The target was an HPt domain-containing protein from Psychrosphaera, or possibly one domain of it: MKNTFCVDDLIMNFEGLPEVMLIDALESYCSEAQVYITELRSADLETSVRHAHSVKTMSKMVGARFMATICEEFEKTEGSGKVKKEHILAHWPEVKIEIETYVASLKY

The starting binder was an antibody Fv with a heavy chain (HC) and a light chain (LC): VH: EVQLVESGGGLVQPGGSLRLSCAASGFTFSDYNMSWVRQAPGKGLEWVSVIASSGRTSYADSVKGRFTISRHNSKNTLYLQMNSLRAEDTAVYYCARLLIFSGVWGQGTTVTVSS VL: DIVMTQSPSFLSASVGDRVTITCRASQGISKALAWYQQKPGKAPKLLIYAASNLQSGVPSRFSGSGSGTEFTLTISSLQPEDFATYYCQQFYDPPPLTFGQGTKLEIK

Predicted structure:
């Protein structure tokens, strides 16, 4: 089931926002979250928790539900639970591709 | 690290022309809308122009017909061509990537239009 | 064009005070609003994105609220480094991406 990106959440969070600004939000998400994801690979625990928080917040706003969930669990447990930063790293390409595909469908 | 560095400001007489440049680094420049924002001495921020990733442009009414925004994606450079300059165009000009989740600004470049 | 009107234009306050700055849009803009802080001679610094979300590294004493046409920035306990000019900015399509006129916050 493809619940990694829920466009209805994006539309609800930005009710009334024109399509070009929804595209801006999705592109901004991909850009900013990518920075945190790239740094996460070699970050210490404290930095990793802060990065997970930032990715969680942006993910909630754009409707990336599963990314938001795993970042929240990592943040809450500070990496000591079932969700490890490797789960965040592994999921990022999937959610990015799904969002980029949706953005492409809006532009063409 | 995302960085924006403006250049090309200076002193110019009314009616003159000037071209501002903004060197971008740390992101895939061609994917993003880019803006110019100016601030006259002692005044607030005024959005001047935007160029979309698609190449579409828009301008503040105060500069339409006189200013042209452009980009060179392979050089990661944003431009503002300013023609028919007036005293009220005197300002610090900022290059900015203004997104819903982020706002990245250069340090600004000063344009002074004076006799 | 969407006109952004800030209130007040000037505010004098003491360290430790609670400060509220408002921003009104001439039409509905959903949550497409940012708050910036600017100190003399510096570029603006993003504080709050999408009306209510703190940018990374911004102290928790800052908060934002609102949707549609009315928005507030609140500083719960003013610190010496908070004396600056504050701008709201709308991100509603189509451009321009207009700013409020600014609120200068001065020490009492």

Binder residues carry HC or LC and are numbered sequentially along each chain, rather than by an antibody convention. Residues without a chain label belong to the target. All structures and outcomes were computed rather than measured, with binding predicted from how a model rated the interface.

The site comprised a loop from Phe14 to Pro18 and helical surfaces bearing Met21 to Glu32 and Thr57 to Val62. It mixed nonpolar side chains, such as Phe14, Met58 and Met61, with polar Ser28 and acidic Asp24 and Glu32. In the starting model, the binder's CDR-H3 loop lay against the helices, while the LC met the target loop, Met21 and Thr57. Each trial altered the best design so far, called the parent.

## Trial 1: HC F101N

HC F101N scored far below the starting design. In the parent, HC Phe101 of CDR-H3 nestled among Phe14, Ala25, Ser28, Tyr29, Met58, Met61 and Val62. With asparagine there, the model could not place the binder reliably. A small polar amide was probably a poor replacement for an aromatic ring in this largely nonpolar pocket.

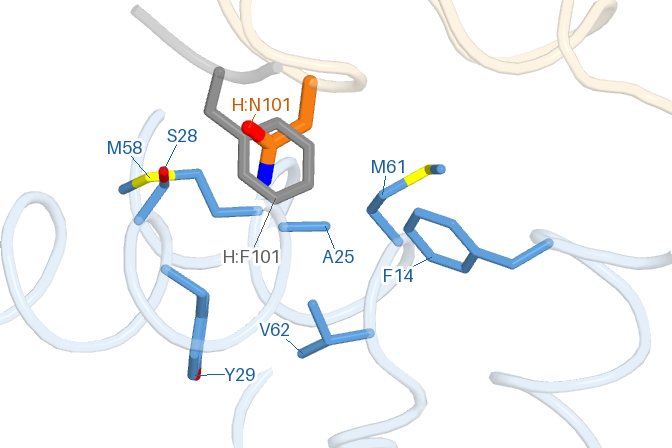
HC F101N, with the old side chain in gray, the new one in orange, and target residues including Phe14, Tyr29 and Met58 in blue. In every panel, a dashed line is a polar contact in that particular model; the text goes by what most predictions agree on, which may be fewer bonds.

## Trial 2: HC R97L

The substitution HC R97L was predicted to impair binding severely. HC Arg97, at the base of CDR-H3, had formed a salt bridge with Glu32, and the variant gave no dependable structure. Leucine offers neither a charge nor a side-chain hydrogen bond, so it may have left that acid short of polar partners.

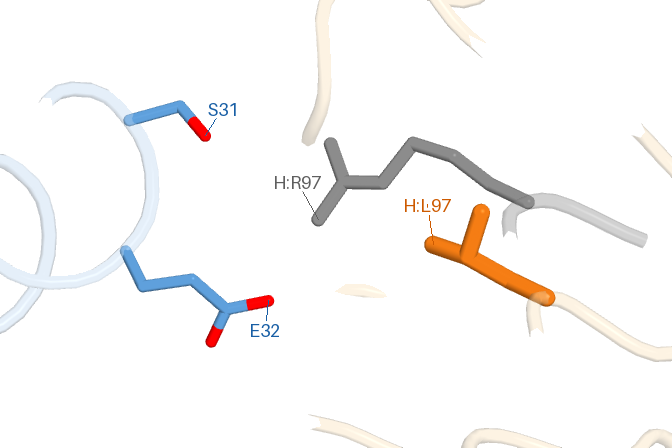
HC R97L beside target Ser31 and Glu32.

## Trial 3: LC F91W and D93Q

Together, LC F91W and D93Q in CDR-L3 were predicted to improve binding. LC Trp91 rested on Met21 as the phenylalanine had, while neither residue at LC position 93 made a lasting target contact. Elsewhere, LC Ser30 moved its hydrogen bond from the backbone of Glu15 to that of Phe14. LC Ser30 and LC Lys31 gained packing against Phe14, and HC Phe101 lost Phe14 and Ala25.

A broader ring may have covered Met21 better, or removing a negative charge may have suited an acidic site, but the two effects were not separated. Both substitutions were carried forward.

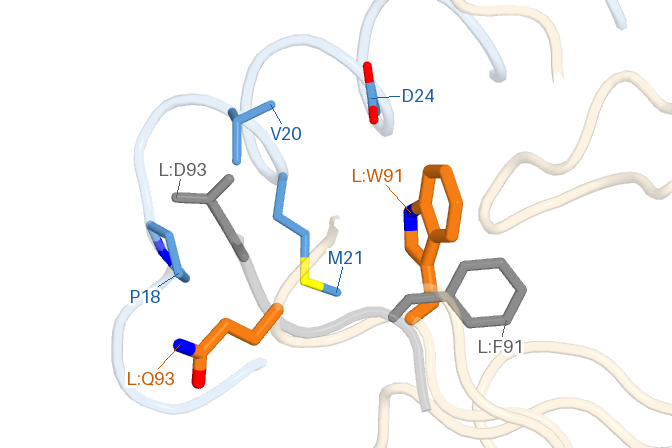
LC F91W and D93Q with target Pro18, Val20, Met21 and Asp24.

## Trial 4: LC S30D

By the model, LC S30D made the design much less likely to bind. The CDR-L1 serine had lain against Phe14 and hydrogen-bonded to its backbone, whereas the variant's position was uncertain. Aspartate cannot donate a hydrogen bond as a hydroxyl does, and nearby Glu15 may also have repelled it.

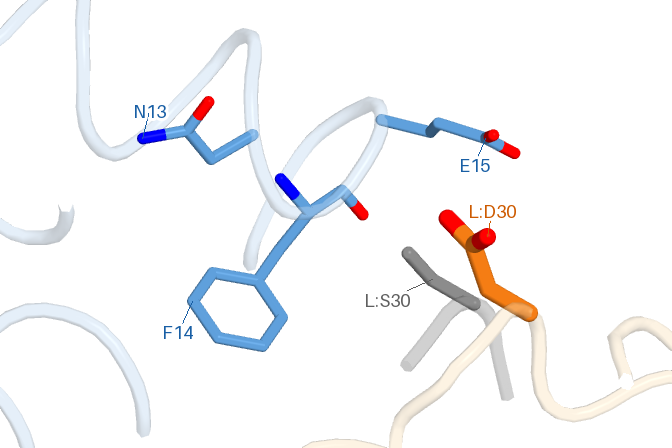
LC S30D, laid onto the parent's pose, with target Asn13, Phe14 and Glu15.

## Trial 5: HC F101L

HC F101L was far inferior by the score. The parent's ring touched Ser28, Tyr29, Met58, Met61 and Val62, and no reliable arrangement emerged with leucine. Because leucine is also nonpolar, the result suggested that the pocket required size or a flat aromatic surface as well as hydrophobicity.

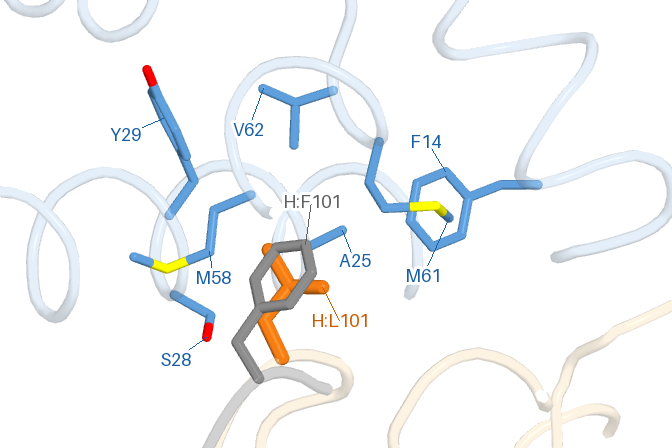
HC F101L among target residues including Ser28, Tyr29, Met58 and Met61.

## Trial 6: LC Y49P

The framework substitution LC Y49P was predicted to be harmful. Tyrosine had only grazed Thr57, Met58 and Met61, and proline made no persistent contact. HC Ile100 and LC Ser30 both lost their hold on Phe14, although HC Ile100 gained contacts with Asp24 and Ser28, and LC Trp91 with Leu17. Proline restricts the backbone and lacks an amide hydrogen, so it may have disturbed the support for the binding loops.

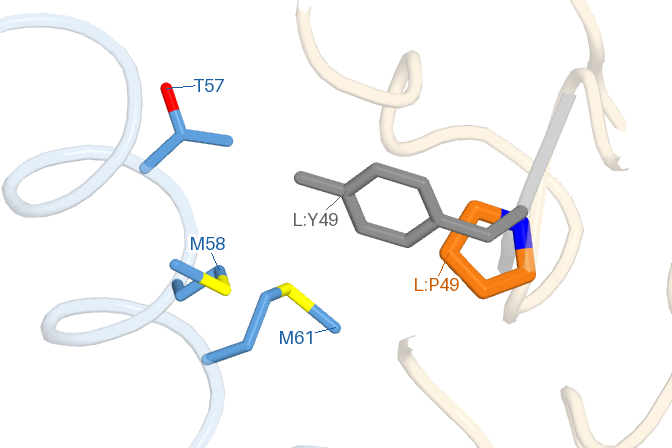
LC Y49P near target Thr57, Met58 and Met61.

## Trial 7: HC F101G

With HC F101G, the design scored far below the parent. Glycine removed the entire side chain that had reached from Ser28 and Tyr29 across to Met58, Met61 and Val62, and the complex could not be modelled with confidence. An empty pocket and a more flexible CDR-H3 were both plausible costs.

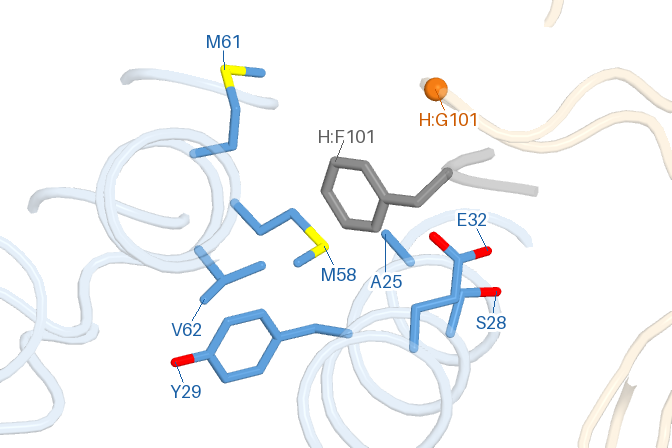
HC F101G with target residues including Ala25, Tyr29, Met58 and Val62.

## Trial 8: HC F101I and LC Y49H

Combining HC F101I with LC Y49H was predicted to be very harmful. The phenylalanine had occupied the pocket, with the tyrosine brushing Thr57, Met58 and Met61 beside it. Neither replacement could be located reliably. Loss of the ring at HC position 101 fitted the earlier results, but the histidine's share remained unknown.

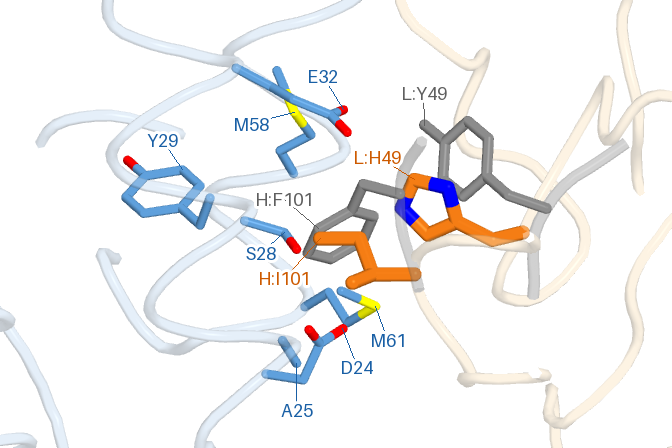
HC F101I and LC Y49H with target residues including Ser28, Tyr29, Met58 and Met61.

## Trial 9: LC N53R

LC N53R left the binder far less likely to bind, according to the model. In CDR-L2, the compact asparagine had sat against Thr57, and the variant found no convincing binding position. The long, charged arginine may have been hard to accommodate there, though no particular clash was established.

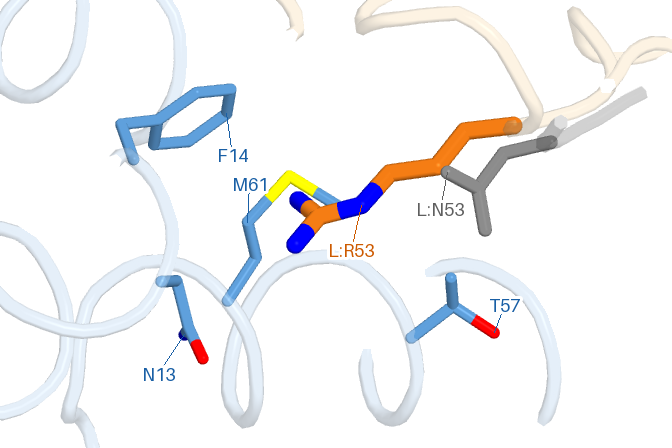
LC N53R, superimposed on the parent's pose, with target Asn13, Phe14, Thr57 and Met61.

## Trial 10: LC S56R

The variant carrying LC S56R scored below the parent. This CDR-L2 serine had packed against Tyr36. Arginine can stack on aromatic rings, but the modelled complex was too uncertain to show what it did here, so the contacts left the decline unexplained.

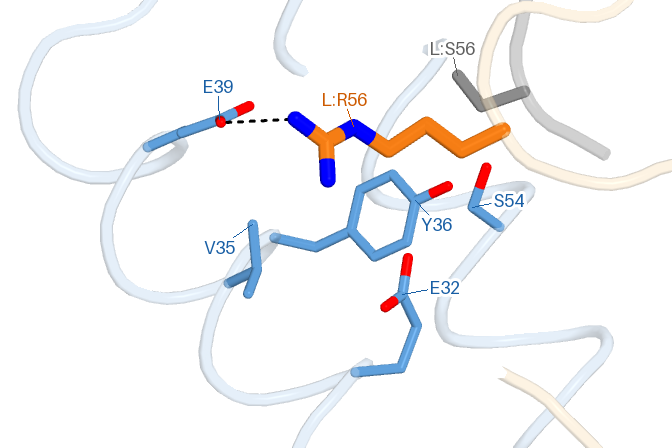
LC S56R near target Glu32, Val35, Tyr36, Glu39 and Ser54.

## Trial 11: HC F101A

HC F101A was predicted to impair binding greatly. Only a methyl group remained where the ring had met Tyr29, Met58 and their neighbors, and the binder had no well-defined placement. Since alanine lacks glycine's unusual flexibility, lost packing was the simpler explanation for both results.

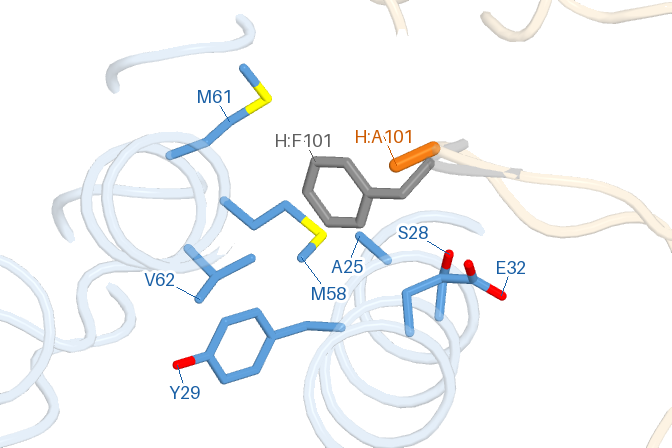
HC F101A, overlaid on the parent's pose, with target residues including Tyr29, Met58 and Met61.

## Trial 12: HC D31G and S53T

The pair HC D31G and S53T was predicted to be harmless, scoring about level with the parent. HC Asp31 in CDR-H1 had only skimmed Glu27, and glycine made no stable contact. Neither serine nor threonine at HC position 53, in CDR-H2, engaged the target steadily. LC Tyr92 lost its packing against Pro18. The altered positions appeared peripheral, and the substitutions were not kept.

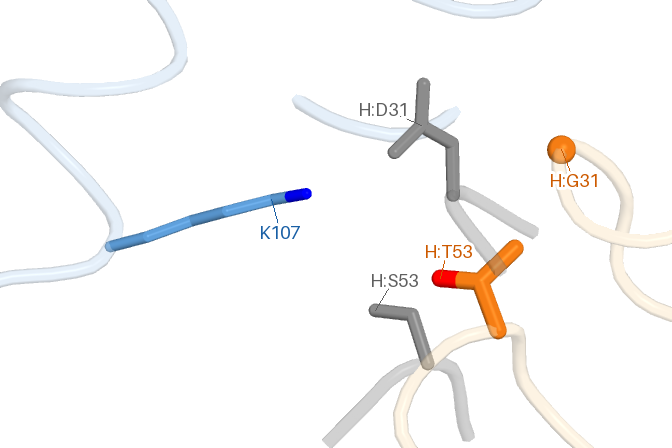
HC D31G and S53T with target Lys107.

## Trial 13: HC I100T

By the score, HC I100T was greatly inferior to the parent. This CDR-H3 isoleucine had lain against Phe14 and Ala25, while the threonine variant yielded no trustworthy complex. Threonine keeps the branched shape but is shorter and carries a hydroxyl, which probably suited that nonpolar patch poorly.

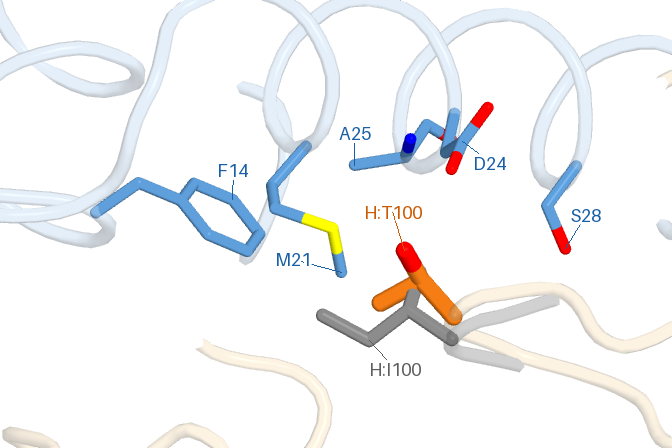
HC I100T with target Phe14, Met21, Asp24, Ala25 and Ser28.

## Trial 14: HC Y32K

The model predicted that HC Y32K would impair binding. The CDR-H1 tyrosine had packed against Ser31, which lysine scarcely reached. A flexible chain presumably supplied less contact surface than the ring, and a positive charge did not compensate, even near acidic residues.

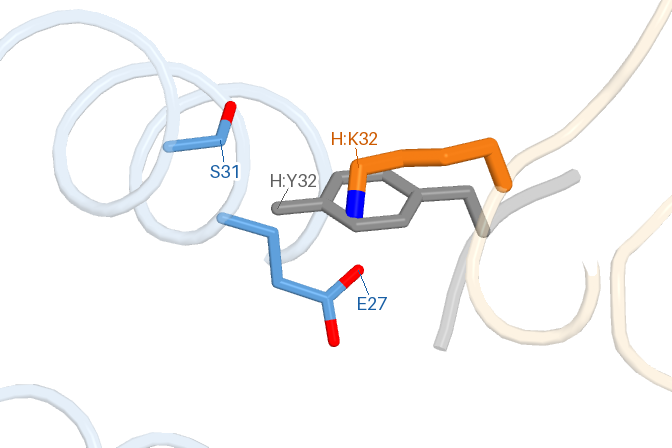
HC Y32K beside target Glu27 and Ser31.

## Trial 15: HC L99T

HC L99T scored far above the parent. Leucine at this CDR-H3 position had packed against Ser28. Threonine preserved that contact and added both packing and a hydrogen bond to Glu32. Meanwhile, the salt bridge from HC Arg97 to Glu32 disappeared, as did the contact of LC Lys31 with Phe14.

A small hydroxyl-bearing residue probably matched this polar stretch of helix better, and Glu32 apparently did not need a salt bridge when another partner was available. Threonine thus had opposite effects at adjacent positions, one facing polar residues and the other nonpolar ones. This variant became the parent.

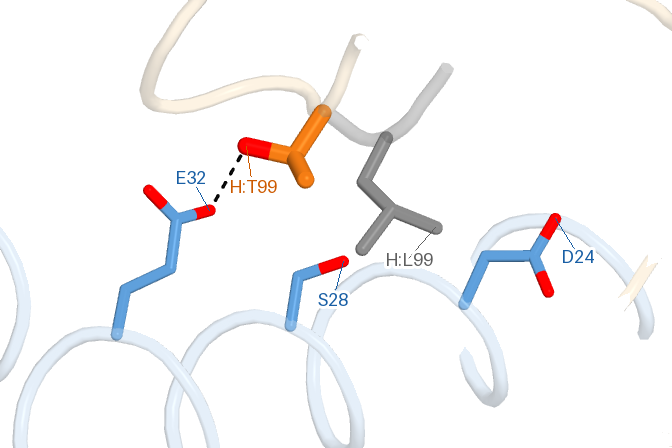
HC L99T with target Asp24, Ser28 and Glu32.

## Trial 16: HC F101W

HC F101W was predicted to be helpful. Tryptophan retained the phenylalanine's contacts with Ser28, Tyr29, Glu32, Met58, Met61 and Val62, and extended to Phe14 and Ala25. It also formed hydrogen bonds with Ser28 and the backbone of Ala25. Nearby, LC Tyr49 exchanged packing against Thr57 for a hydrogen bond and gained contact with Met58, while LC Ala32 lost Phe14.

The indole likely filled the pocket more fully, keeping an aromatic face while offering an NH group to the polar atoms lining it. The substitution was carried forward.

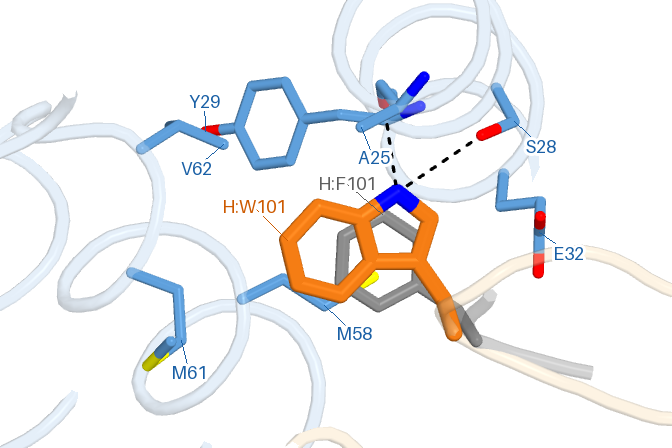
HC F101W among target residues including Ala25, Ser28, Tyr29 and Met58.

## Trial 17: LC K31Y

LC K31Y left predicted binding essentially unchanged. The CDR-L1 lysine had made glancing contact with Asn13 and Met61, and tyrosine brushed only Asn13. LC Ala50 also lost its packing against Met61. An aromatic ring seemed to offer little at this edge of the interface, and the parent was retained.

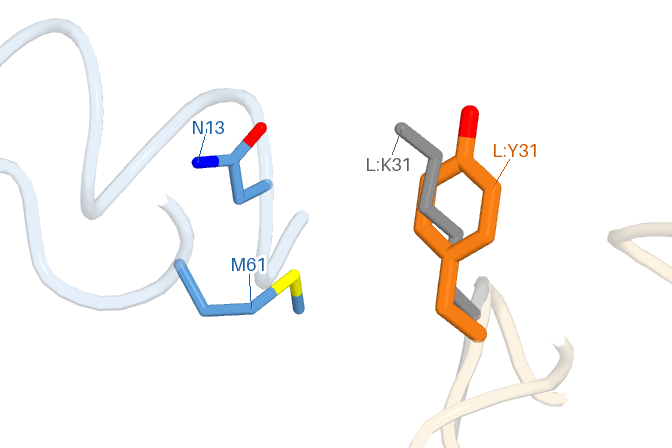
LC K31Y near target Asn13 and Met61.

## Trial 18: HC W101L

The HC W101L variant scored far below the parent. Leucine touched only Ser28 and Tyr29, giving up the rest of the pocket and the indole's hydrogen bonds. HC Thr99 lost its hydrogen bond to Glu32, HC Asn33 its bond to Asp24, and HC Tyr32 its packing against Glu32. The HC Arg97 salt bridge returned, and HC Ile100 and HC Ser102 gained packing against Asp24 and Glu32, respectively, without making up the difference. The contacts supported the inference that leucine was too small to span the pocket.

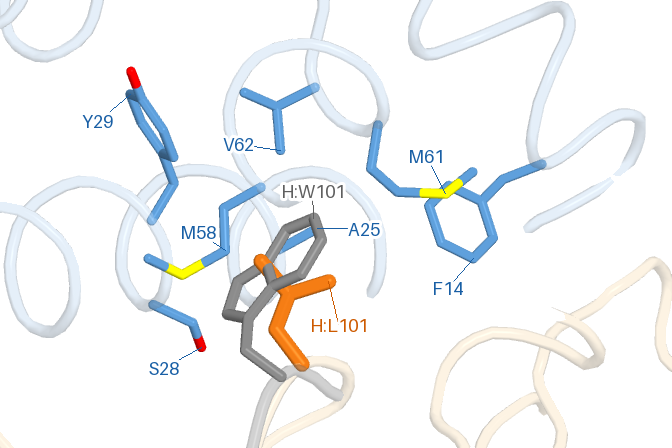
HC W101L with target residues including Phe14, Ser28, Tyr29 and Met58.

## The final design

The best design came from trial 16 and carried HC L99T, HC F101W, LC F91W and LC D93Q. It scored far above the start, and its interface was predicted with confidence.

Its sequence was: VH: EVQLVESGGGLVQPGGSLRLSCAASGFTFSDYNMSWVRQAPGKGLEWVSVIASSGRTSYADSVKGRFTISRHNSKNTLYLQMNSLRAEDTAVYYCARLTIWSGVWGQGTTVTVSS VL: DIVMTQSPSFLSASVGDRVTITCRASQGISKALAWYQQKPGKAPKLLIYAASNLQSGVPSRFSGSGSGTEFTLTISSLQPEDFATYYCQQWYQPPPLTFGQGTKLEIK

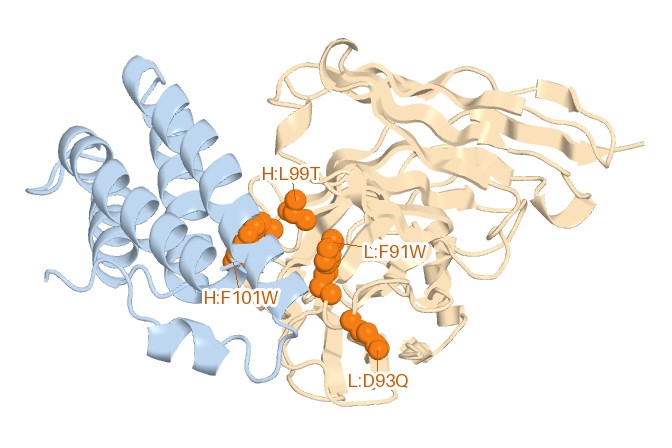
The whole final complex, with the target in pale blue, the binder in pale orange, and side chains that differ from the start as orange spheres.

The predictions favored an interface centered on CDR-H3, with different chemistry at neighboring positions. HC position 101 called for a large aromatic residue in the pocket around Tyr29, Met58, Met61 and Val62, with tryptophan the best of those tried. HC position 100 preferred nonpolar isoleucine against Phe14 and Ala25, and HC position 99 preferred threonine, which joined HC Ser102 in hydrogen-bonding to Glu32.

Around this center, the favored design kept small polar residues at LC Ser30, now bonded to the backbone of Asn13, and at LC Asn53 and LC Ser56. Aromatic side chains supplied further contact: HC Tyr32 on Glu32, LC Tyr49 on Thr57 and Met58, LC Tyr92 along Gly16 to Pro18, and LC Trp91 on Met21, although that tryptophan was introduced only together with LC Gln93.

The predictions argued against small or nonaromatic residues at HC position 101, threonine at HC position 100, leucine in place of HC Arg97, and proline at LC position 49. They also disfavored aspartate at LC position 30, arginine at LC position 53 or 56, and lysine at HC position 32. Despite the site's acidic residues, the model favored close packing and well-placed neutral hydrogen bond donors over added positive charge.